# Substitutions in a nanobody designed against a bacterial J domain

The nanobody covered a surface formed by two helical stretches and the loop between them on a J domain-containing protein from Pseudomonadota. The helices presented several arginines alongside a small nonpolar patch, and the loop carried the His-Pro-Asp motif characteristic of J domains.

Target sequence: MLKWLLLLAIVYAAWRFLRPAPKRQRSPLAEARALLGVTHDADEAAIRAAHRRLISEIHPDRGGSPERARQANAARDTLLARLRRD

Starting nanobody (VHH): DVQLVESGGGLVQAGGSLGLSCAASGTISRDGWMGWYRQAPGKQREMVATSLDPDITRYADSAKGRFTISRDNAKNTVYLQMNSLKPEDTAVYYCNYLDFSGSSGYRNYWGQGTQVTVSS

Backbone model:
Amino acid sequence: MLKWLLLLAIVYAAWRFLRPAPKRQRSPLAEARALLGVTHDADEAAIRAAHRRLISEIHPDRGGSPERARQANAARDTLLARLRRD
Amino acid sequence: DVQLVESGGGLVQAGGSLGLSCAASGTISRDGWMGWYRQAPGKQREMVATSLDPDITRYADSAKGRFTISRDNAKNTVYLQMNSLKPEDTAVYYCNYLDFSGSSGYRNYWGQGTQVTVSS
Repeated sequence: MLKWLLLLAIVYAAWRFLRPAPKRQRSPLAEARALLGVTHDADEAAIRAAHRRLISEIHPDRGGSPERARQANAARDTLLARLRRD
Repeated sequence: DVQLVESGGGLVQAGGSLGLSCAASGTISRDGWMGWYRQAPGKQREMVATSLDPDITRYADSAKGRFTISRDNAKNTVYLQMNSLKPEDTAVYYCNYLDFSGSSGYRNYWGQGTQVTVSS
């Protein structure tokens, strides 16, 4: 009886401490830069070129999806909006 | 809203050439694909050529070396020059505009189609 309770406690403690940490949320700017593969100092031309490169891969004939298209477009718009504020 | 109007289809002898054009009623975006699809009777619609202006063109294997797509964004027009035509190129050819310029997903526009018939 007692050794089974100790084993369960050890398994619970291991499970509790070995669980993956929740993934930290990146900022919308960091996510947009990661998605488009651009640096933080990218200008409008670089952002638009990176977006065109990405949409060349998400065409529906090549297995693209409306969700991937929304993500690509949102990333472009987020980065362009920041440039206009700066 | 964009409307697409194809022209240039017709009857042509095998080995001949034919040029298609497609005029858009509104401004087309550089963040949009314009291109040509075709559908033969009893077959599924297939891509022939597409262009993401200015840098990227794609051709179906059946079209490579024979067909050339071009765009004139100032005229909101896309062209398909078809050379060395074969009877198997007989189909309805559709203009397509796939627009990524908005904030949502893509918007997909089709023309009415133009018949191309290649006689042997």

Residues were numbered sequentially along each chain, without an antibody numbering scheme. At the start, CDR1 and CDR2 lay mainly against the target helix bearing R48, R52, I55 and S56. CDR3 reached from target H59 and P60 in the loop to target A69, N73 and R76 in the next helix, while the binder's framework residue Y37 hydrogen-bonded to target D61.

Structures and outcomes alike were computed, with a prediction rather than an assay deciding each verdict. Each step was made on, and compared with, the best design so far, called the reference.

1. G105N put an amide side chain on a CDR3 glycine that only grazed target P66, A69, R70 and N73. The substitution was predicted to be severely damaging and was not kept. The variant could not be placed on the target with confidence, possibly because this position had little room or needed the backbone freedom of glycine.

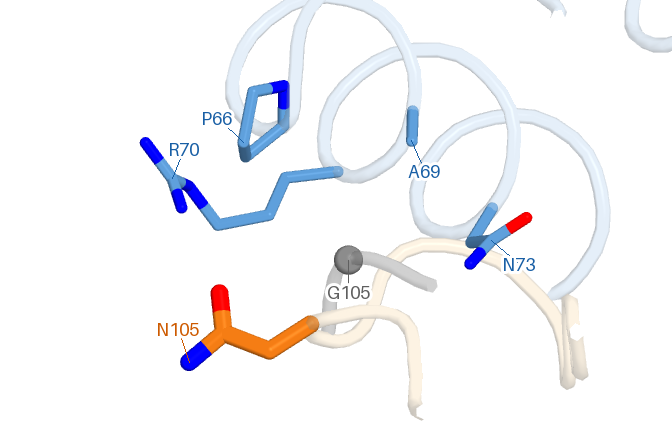
G105N is overlaid on the earlier pose near target P66, A69, R70 and N73, with the old residue gray, the new one orange and the target residues blue. Each close-up shows one of several predicted models, with close polar atoms joined by dashes; a bond that most other predictions lack is treated as absent in the text.

2. In CDR2, L52D replaced a leucine that rested against target R52, I55 and S56. It was predicted to be damaging, so the starting design remained the reference. No reliable model of the complex emerged. Although aspartate could in principle pair with target R52, the loss of nonpolar contact and the cost of burying a charge probably mattered more.

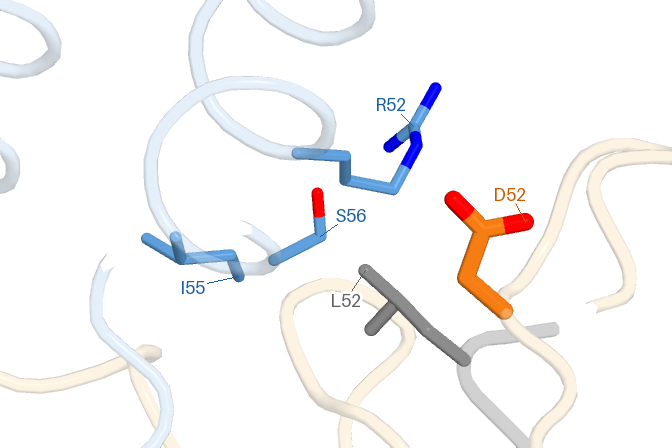
The binder's L52D is shown with target R52, I55 and S56.

3. R30Q+G102Y altered a CDR1 arginine near the like-charged target R52 and a CDR3 glycine that made backbone hydrogen bonds to target N73 and R76. The pair was predicted to be damaging and was dropped. Q30 only brushed target R48 and R52, while Y102 kept the bond to target N73 but lost that to R76. This loss may have outweighed any relief of charge repulsion, although neither substitution was tested alone.

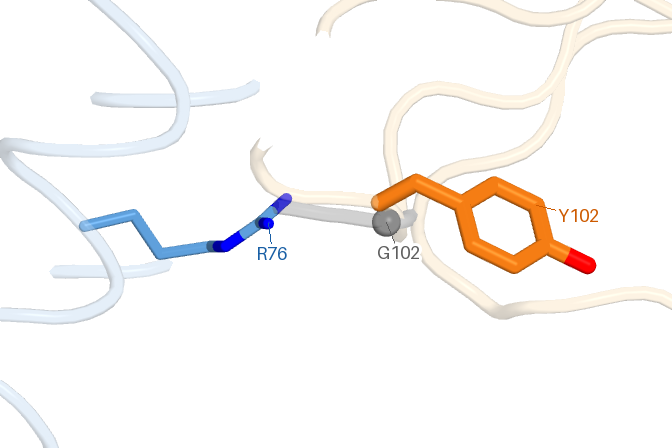
G102Y in the binder appears beside target R76.

4. W33Y exchanged the CDR1 tryptophan lying against target S56 and H59 for a smaller aromatic residue. This was predicted to be advantageous, and the variant became the reference. Y33 contacted target I55 and H59, and it hydrogen-bonded to target R62 and the backbone of target I55 and S56. Nearby, binder I56 gained contact with target S56, and binder R58 with target R62. The tyrosine hydroxyl probably satisfied polar groups at the end of the helix while its ring preserved the packing.

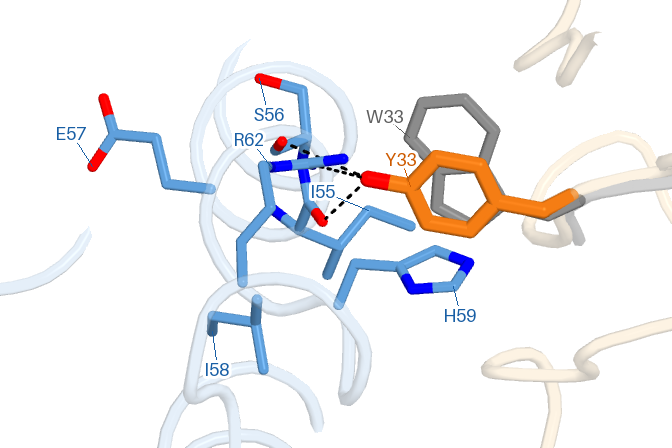
The binder's W33Y is drawn among target I55, S56, E57, I58, H59 and R62.

5. S101G removed the side chain of a CDR3 serine joined to target R76 by a backbone hydrogen bond. Predicted to be highly damaging, it was discarded. The position of the binder became uncertain. Glycine can make the same backbone bond, so the serine may have mattered by holding the loop in shape.

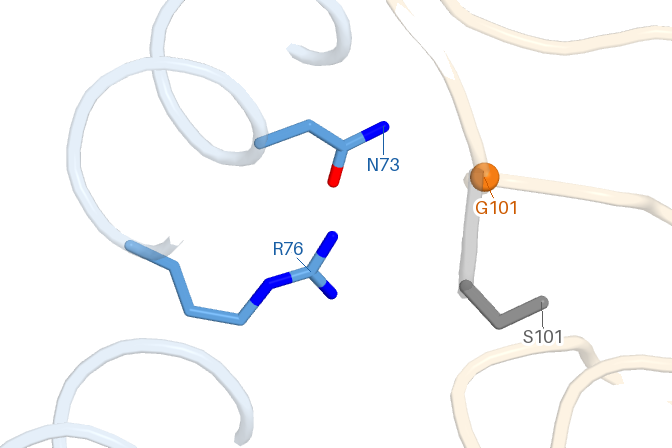
S101G in the binder is shown next to target N73 and R76.

6. L98Y+G105L enlarged two CDR3 residues. L98 lay against target H59 and P60, and G105 by now made a backbone hydrogen bond to target N73. The combination was predicted to be severely damaging and was not adopted. It gave no dependable binding arrangement. Crowding was plausible at either site, but given step 1, the loss of G105 might have been enough.

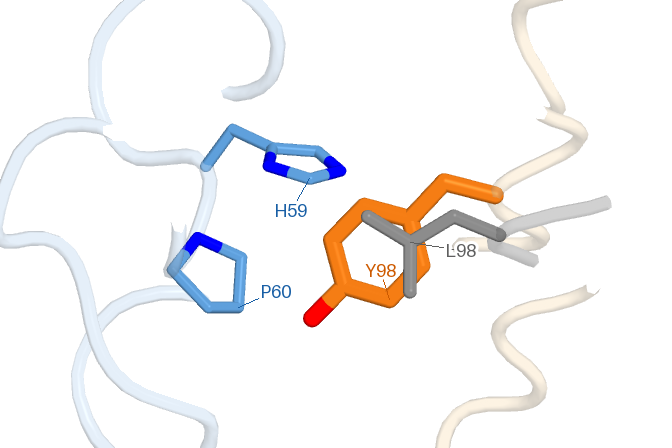
The binder's L98Y appears with target H59 and P60.

7. D31T+D53L removed two carboxylates. D31 in CDR1 formed salt bridges with target R48, R52 and R76 and contacted target H51, whereas D53 in CDR2 only skimmed target R52. Together the substitutions were predicted to be damaging, and both aspartates stayed. T31 had only faint contact with target H51, I55 and R76, L53 remained marginal at target R52, and binder I56 lost its packing against target S56. The missing salt bridges were the likeliest cause, though the two effects were not separated.

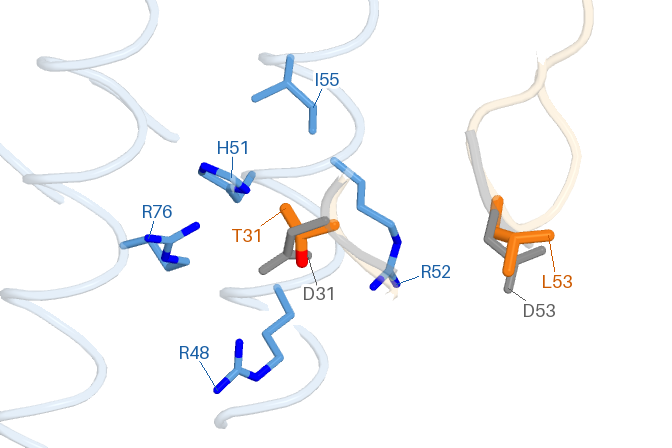
D31T+D53L in the binder is shown with target R48, H51, R52, I55 and R76.

8. F100K put lysine in place of a CDR3 phenylalanine that nestled against target I55, I58 and A69 and made backbone hydrogen bonds to target N73 and R76. The change was predicted to be strongly damaging, leaving the reference as it was. No confident complex was obtained. A flexible, charged chain was presumably a poor match for a nonpolar patch flanked by arginines.

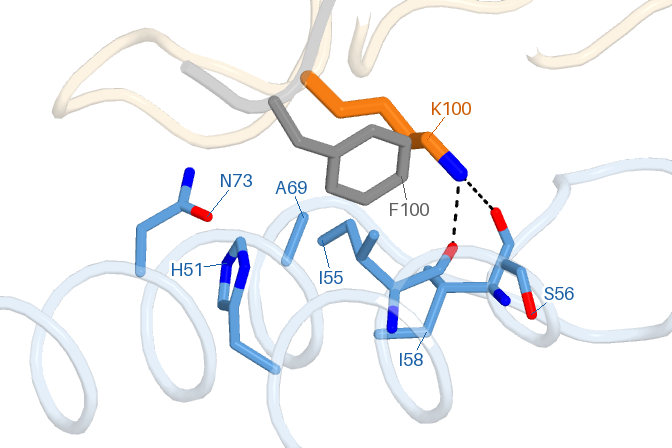
The binder's F100K is drawn amid target H51, I55, S56, I58, A69 and N73.

9. S104A took the hydroxyl from a CDR3 serine that, in the reference, lightly touched target R70 and N73. It was predicted to be tolerated, with essentially no change, and was not carried forward. A104 made a backbone hydrogen bond to target N73, while binder Y33 lost its packing against target I55. The serine hydroxyl appeared to contribute little.

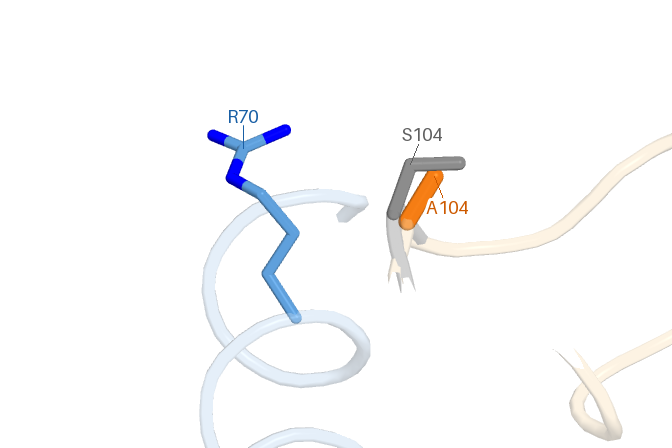
S104A in the binder appears near target R70.

10. P54R+S104Y changed a CDR2 proline with no consistent target contact, together with the same serine beside target R70 and N73. The pair was predicted to be tolerated but neutral, so the reference stood. R54 found no steady partner, and Y104 made a backbone hydrogen bond to target N73. Both sites seemed open enough to accept large side chains.

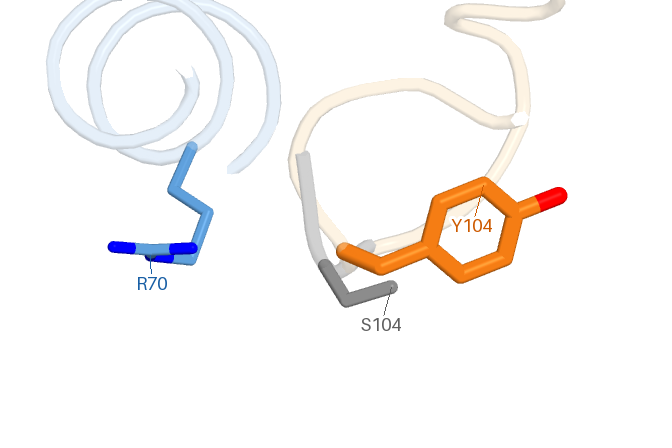
The binder's S104Y is shown alongside target R70.

11. P54E+S104D placed acidic residues at those two positions, replacing the unengaged proline and the serine that brushed target R70 and N73. This pair was predicted to be advantageous and joined W33Y in the reference. E54 had no steady contact, and D104 made the same backbone bond to target N73 as alanine and tyrosine had, so direct contacts did not explain the gain. Longer-range attraction to the arginine-rich surface was one possibility, but neither substitution could be credited alone.

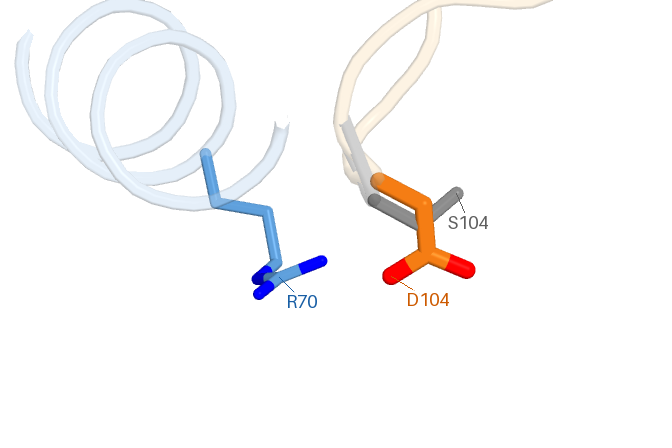
S104D in the binder is drawn with target R70.

12. Y106W enlarged a CDR3 aromatic residue that lay over target P60, S65, P66 and A69. Predicted to be advantageous, it was added to the reference. W106 kept those contacts and also reached target I58 and G64. The broader indole ring probably covered more of the loop, whose prolines offer good surfaces for aromatic packing.

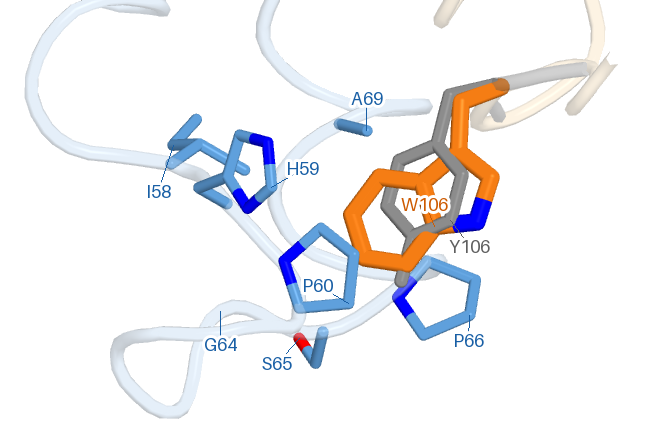
The binder's Y106W is shown against target I58, H59, P60, G64, S65, P66 and A69.

13. R58Y replaced a CDR2 arginine that leaned on target R62 despite their shared positive charge. The substitution was predicted to be damaging, and the arginine was retained. Y58 merely grazed target S56, and binder R30 lost its packing against target R52. Arginine side chains can stack on one another, so the original contact may have been worth more than the repulsion cost.

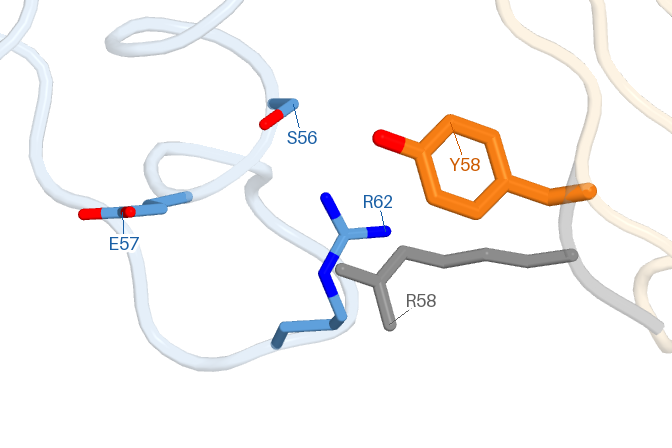
R58Y in the binder appears with target S56, E57 and R62.

14. G102S+W106F changed the glycine with backbone hydrogen bonds to target N73 and R76, and the tryptophan spanning target I58, P60, G64, S65, P66 and A69. The result was predicted to be severely damaging, and neither substitution was kept. S102 bonded only to target N73, F106 no longer reached target I58 or G64, and binder D104 lost its bond to target N73. The smaller ring and the disturbed backbone bonds may both have contributed. As in step 3, a side chain at binder position 102 coincided with loss of its bond to target R76.

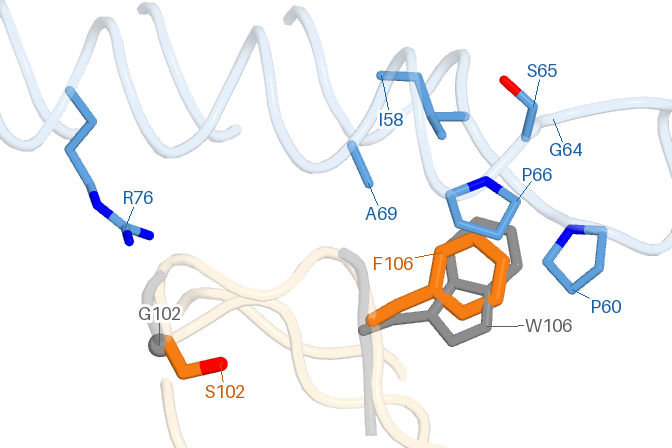
The binder's G102S+W106F is drawn with target I58, P60, G64, S65, P66, A69 and R76.

15. G105D introduced a carboxylate at the glycine that had a backbone hydrogen bond to target N73. It was predicted to be highly damaging and was set aside. The binding orientation could no longer be assigned reliably. Even with target R70 nearby, a complementary charge apparently could not make up for the space or flexibility that glycine provided.

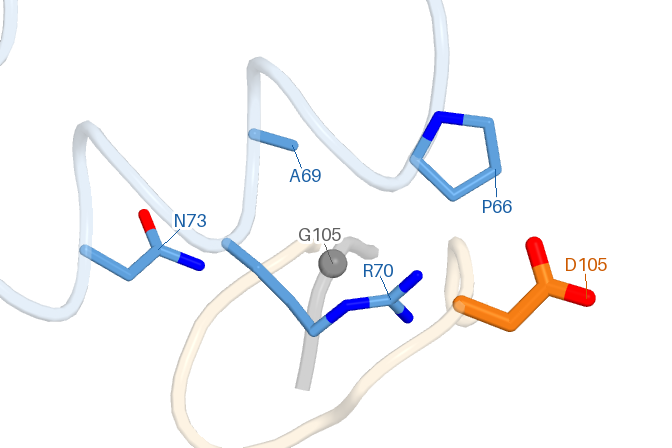
G105D in the binder is superimposed on the earlier pose beside target P66, A69, R70 and N73.

16. Y33W+W106L restored the original CDR1 tryptophan and put leucine in CDR3. Y33 had contacted target H59 and hydrogen-bonded to target I55, S56 and R62, while W106 had covered the target loop around P60 and P66. The combination was predicted to be strongly damaging, and the reference was unchanged. No trustworthy pose remained. Steps 4 and 12 suggested losses at both sites, of hydrogen bonds at one and aromatic surface at the other, but their shares were unknown.

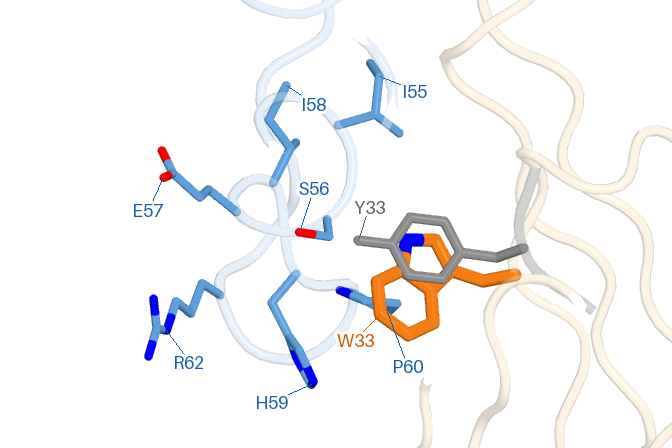
The binder's Y33W is shown with target I55, S56, E57, I58, H59, P60 and R62.

17. S101R+G105V replaced two small CDR3 residues that made backbone hydrogen bonds to target R76 and N73, respectively. Predicted to be severely damaging, the pair was rejected. The complex could not be modelled with confidence. R101 might have been repelled by target R76, although the earlier results at binder position 105 suggested that valine alone could have sufficed.

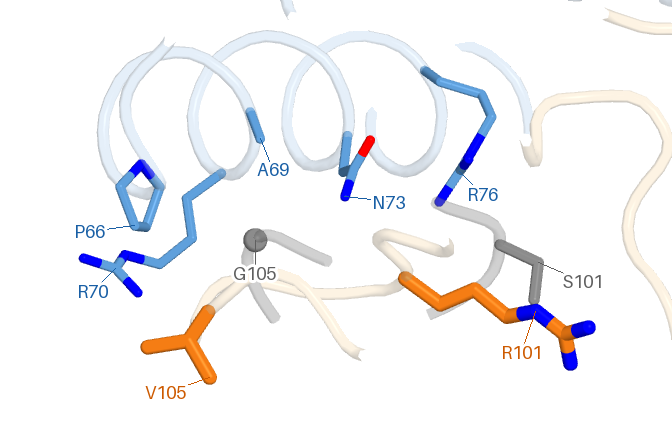
S101R+G105V in the binder is laid over the earlier pose with target P66, A69, R70, N73 and R76.

18. G105T placed a small, branched polar residue at the glycine hydrogen-bonded to target N73. This too was predicted to be severely damaging, and glycine was kept. Again the binder had no reliable placement. Asparagine, aspartate and threonine had each been damaging alone, as had leucine and valine in pairs, which pointed to a constraint on space or backbone shape more than on polarity.

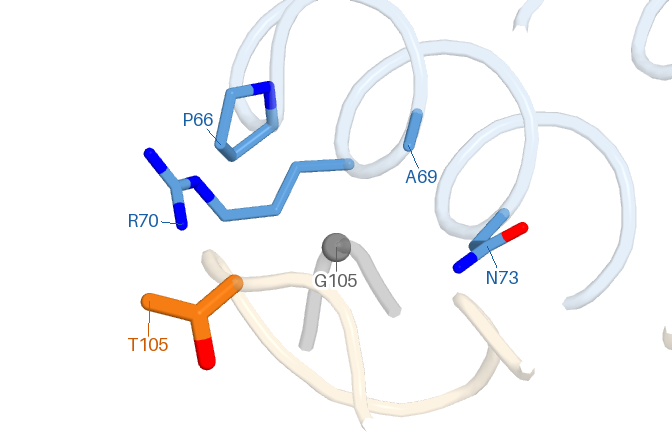
The binder's G105T is overlaid on the earlier pose near target P66, A69, R70 and N73.

The best design overall was the reference established in step 12, carrying W33Y+P54E+S104D+Y106W. It was predicted to be a large improvement on the starting nanobody, and its interface was modelled with moderate confidence.

Final sequence: DVQLVESGGGLVQAGGSLGLSCAASGTISRDGYMGWYRQAPGKQREMVATSLDEDITRYADSAKGRFTISRDNAKNTVYLQMNSLKPEDTAVYYCNYLDFSGSDGWRNYWGQGTQVTVSS

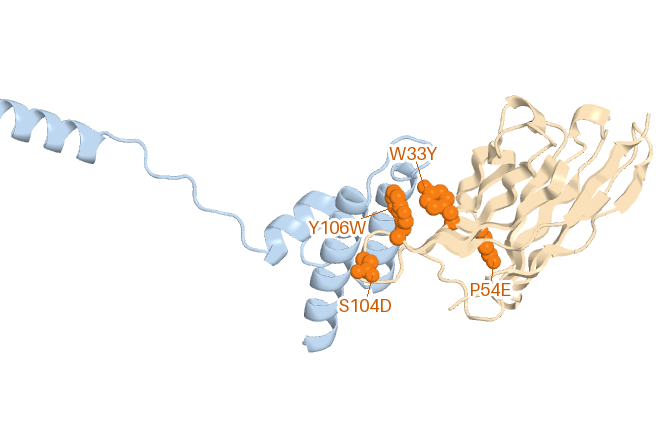
The whole final complex is shown with the target pale blue, the binder pale orange and the side chains that differ from the start as orange spheres.

Against this target, the predictions favored an interface built around three aromatic binder residues. Y33 hydrogen-bonded to the end of the first contacted helix and to target R62, F100 covered target I55, I58 and A69, and W106 spread over the loop around target P60 and P66. Binder L52, L98 and R58 added packing, and binder Y37, which was never varied, engaged target D61.

The predictions also favored acidic residues around the target's arginines. In the final model, binder D31 formed salt bridges with target R48, R52 and R76, and binder D53 formed one with target R52. E54 and D104 were advantageous as a pair, at binder positions that tolerated varied side chains. Charge matching alone was a poor guide, however, since L52D and R58Y each replaced a packed side chain and were predicted to be damaging.

Finally, the predictions favored keeping S101, G102 and G105 in CDR3, where they made backbone hydrogen bonds to the helix bearing target N73 and R76. The binder changes they disfavored most clearly were every side chain tried at 105, glycine at 101 and lysine at 100. On the evidence of paired substitutions only, they also argued against removing the acid at 31, adding a side chain at 102 or shrinking the residue at 106 to phenylalanine or leucine.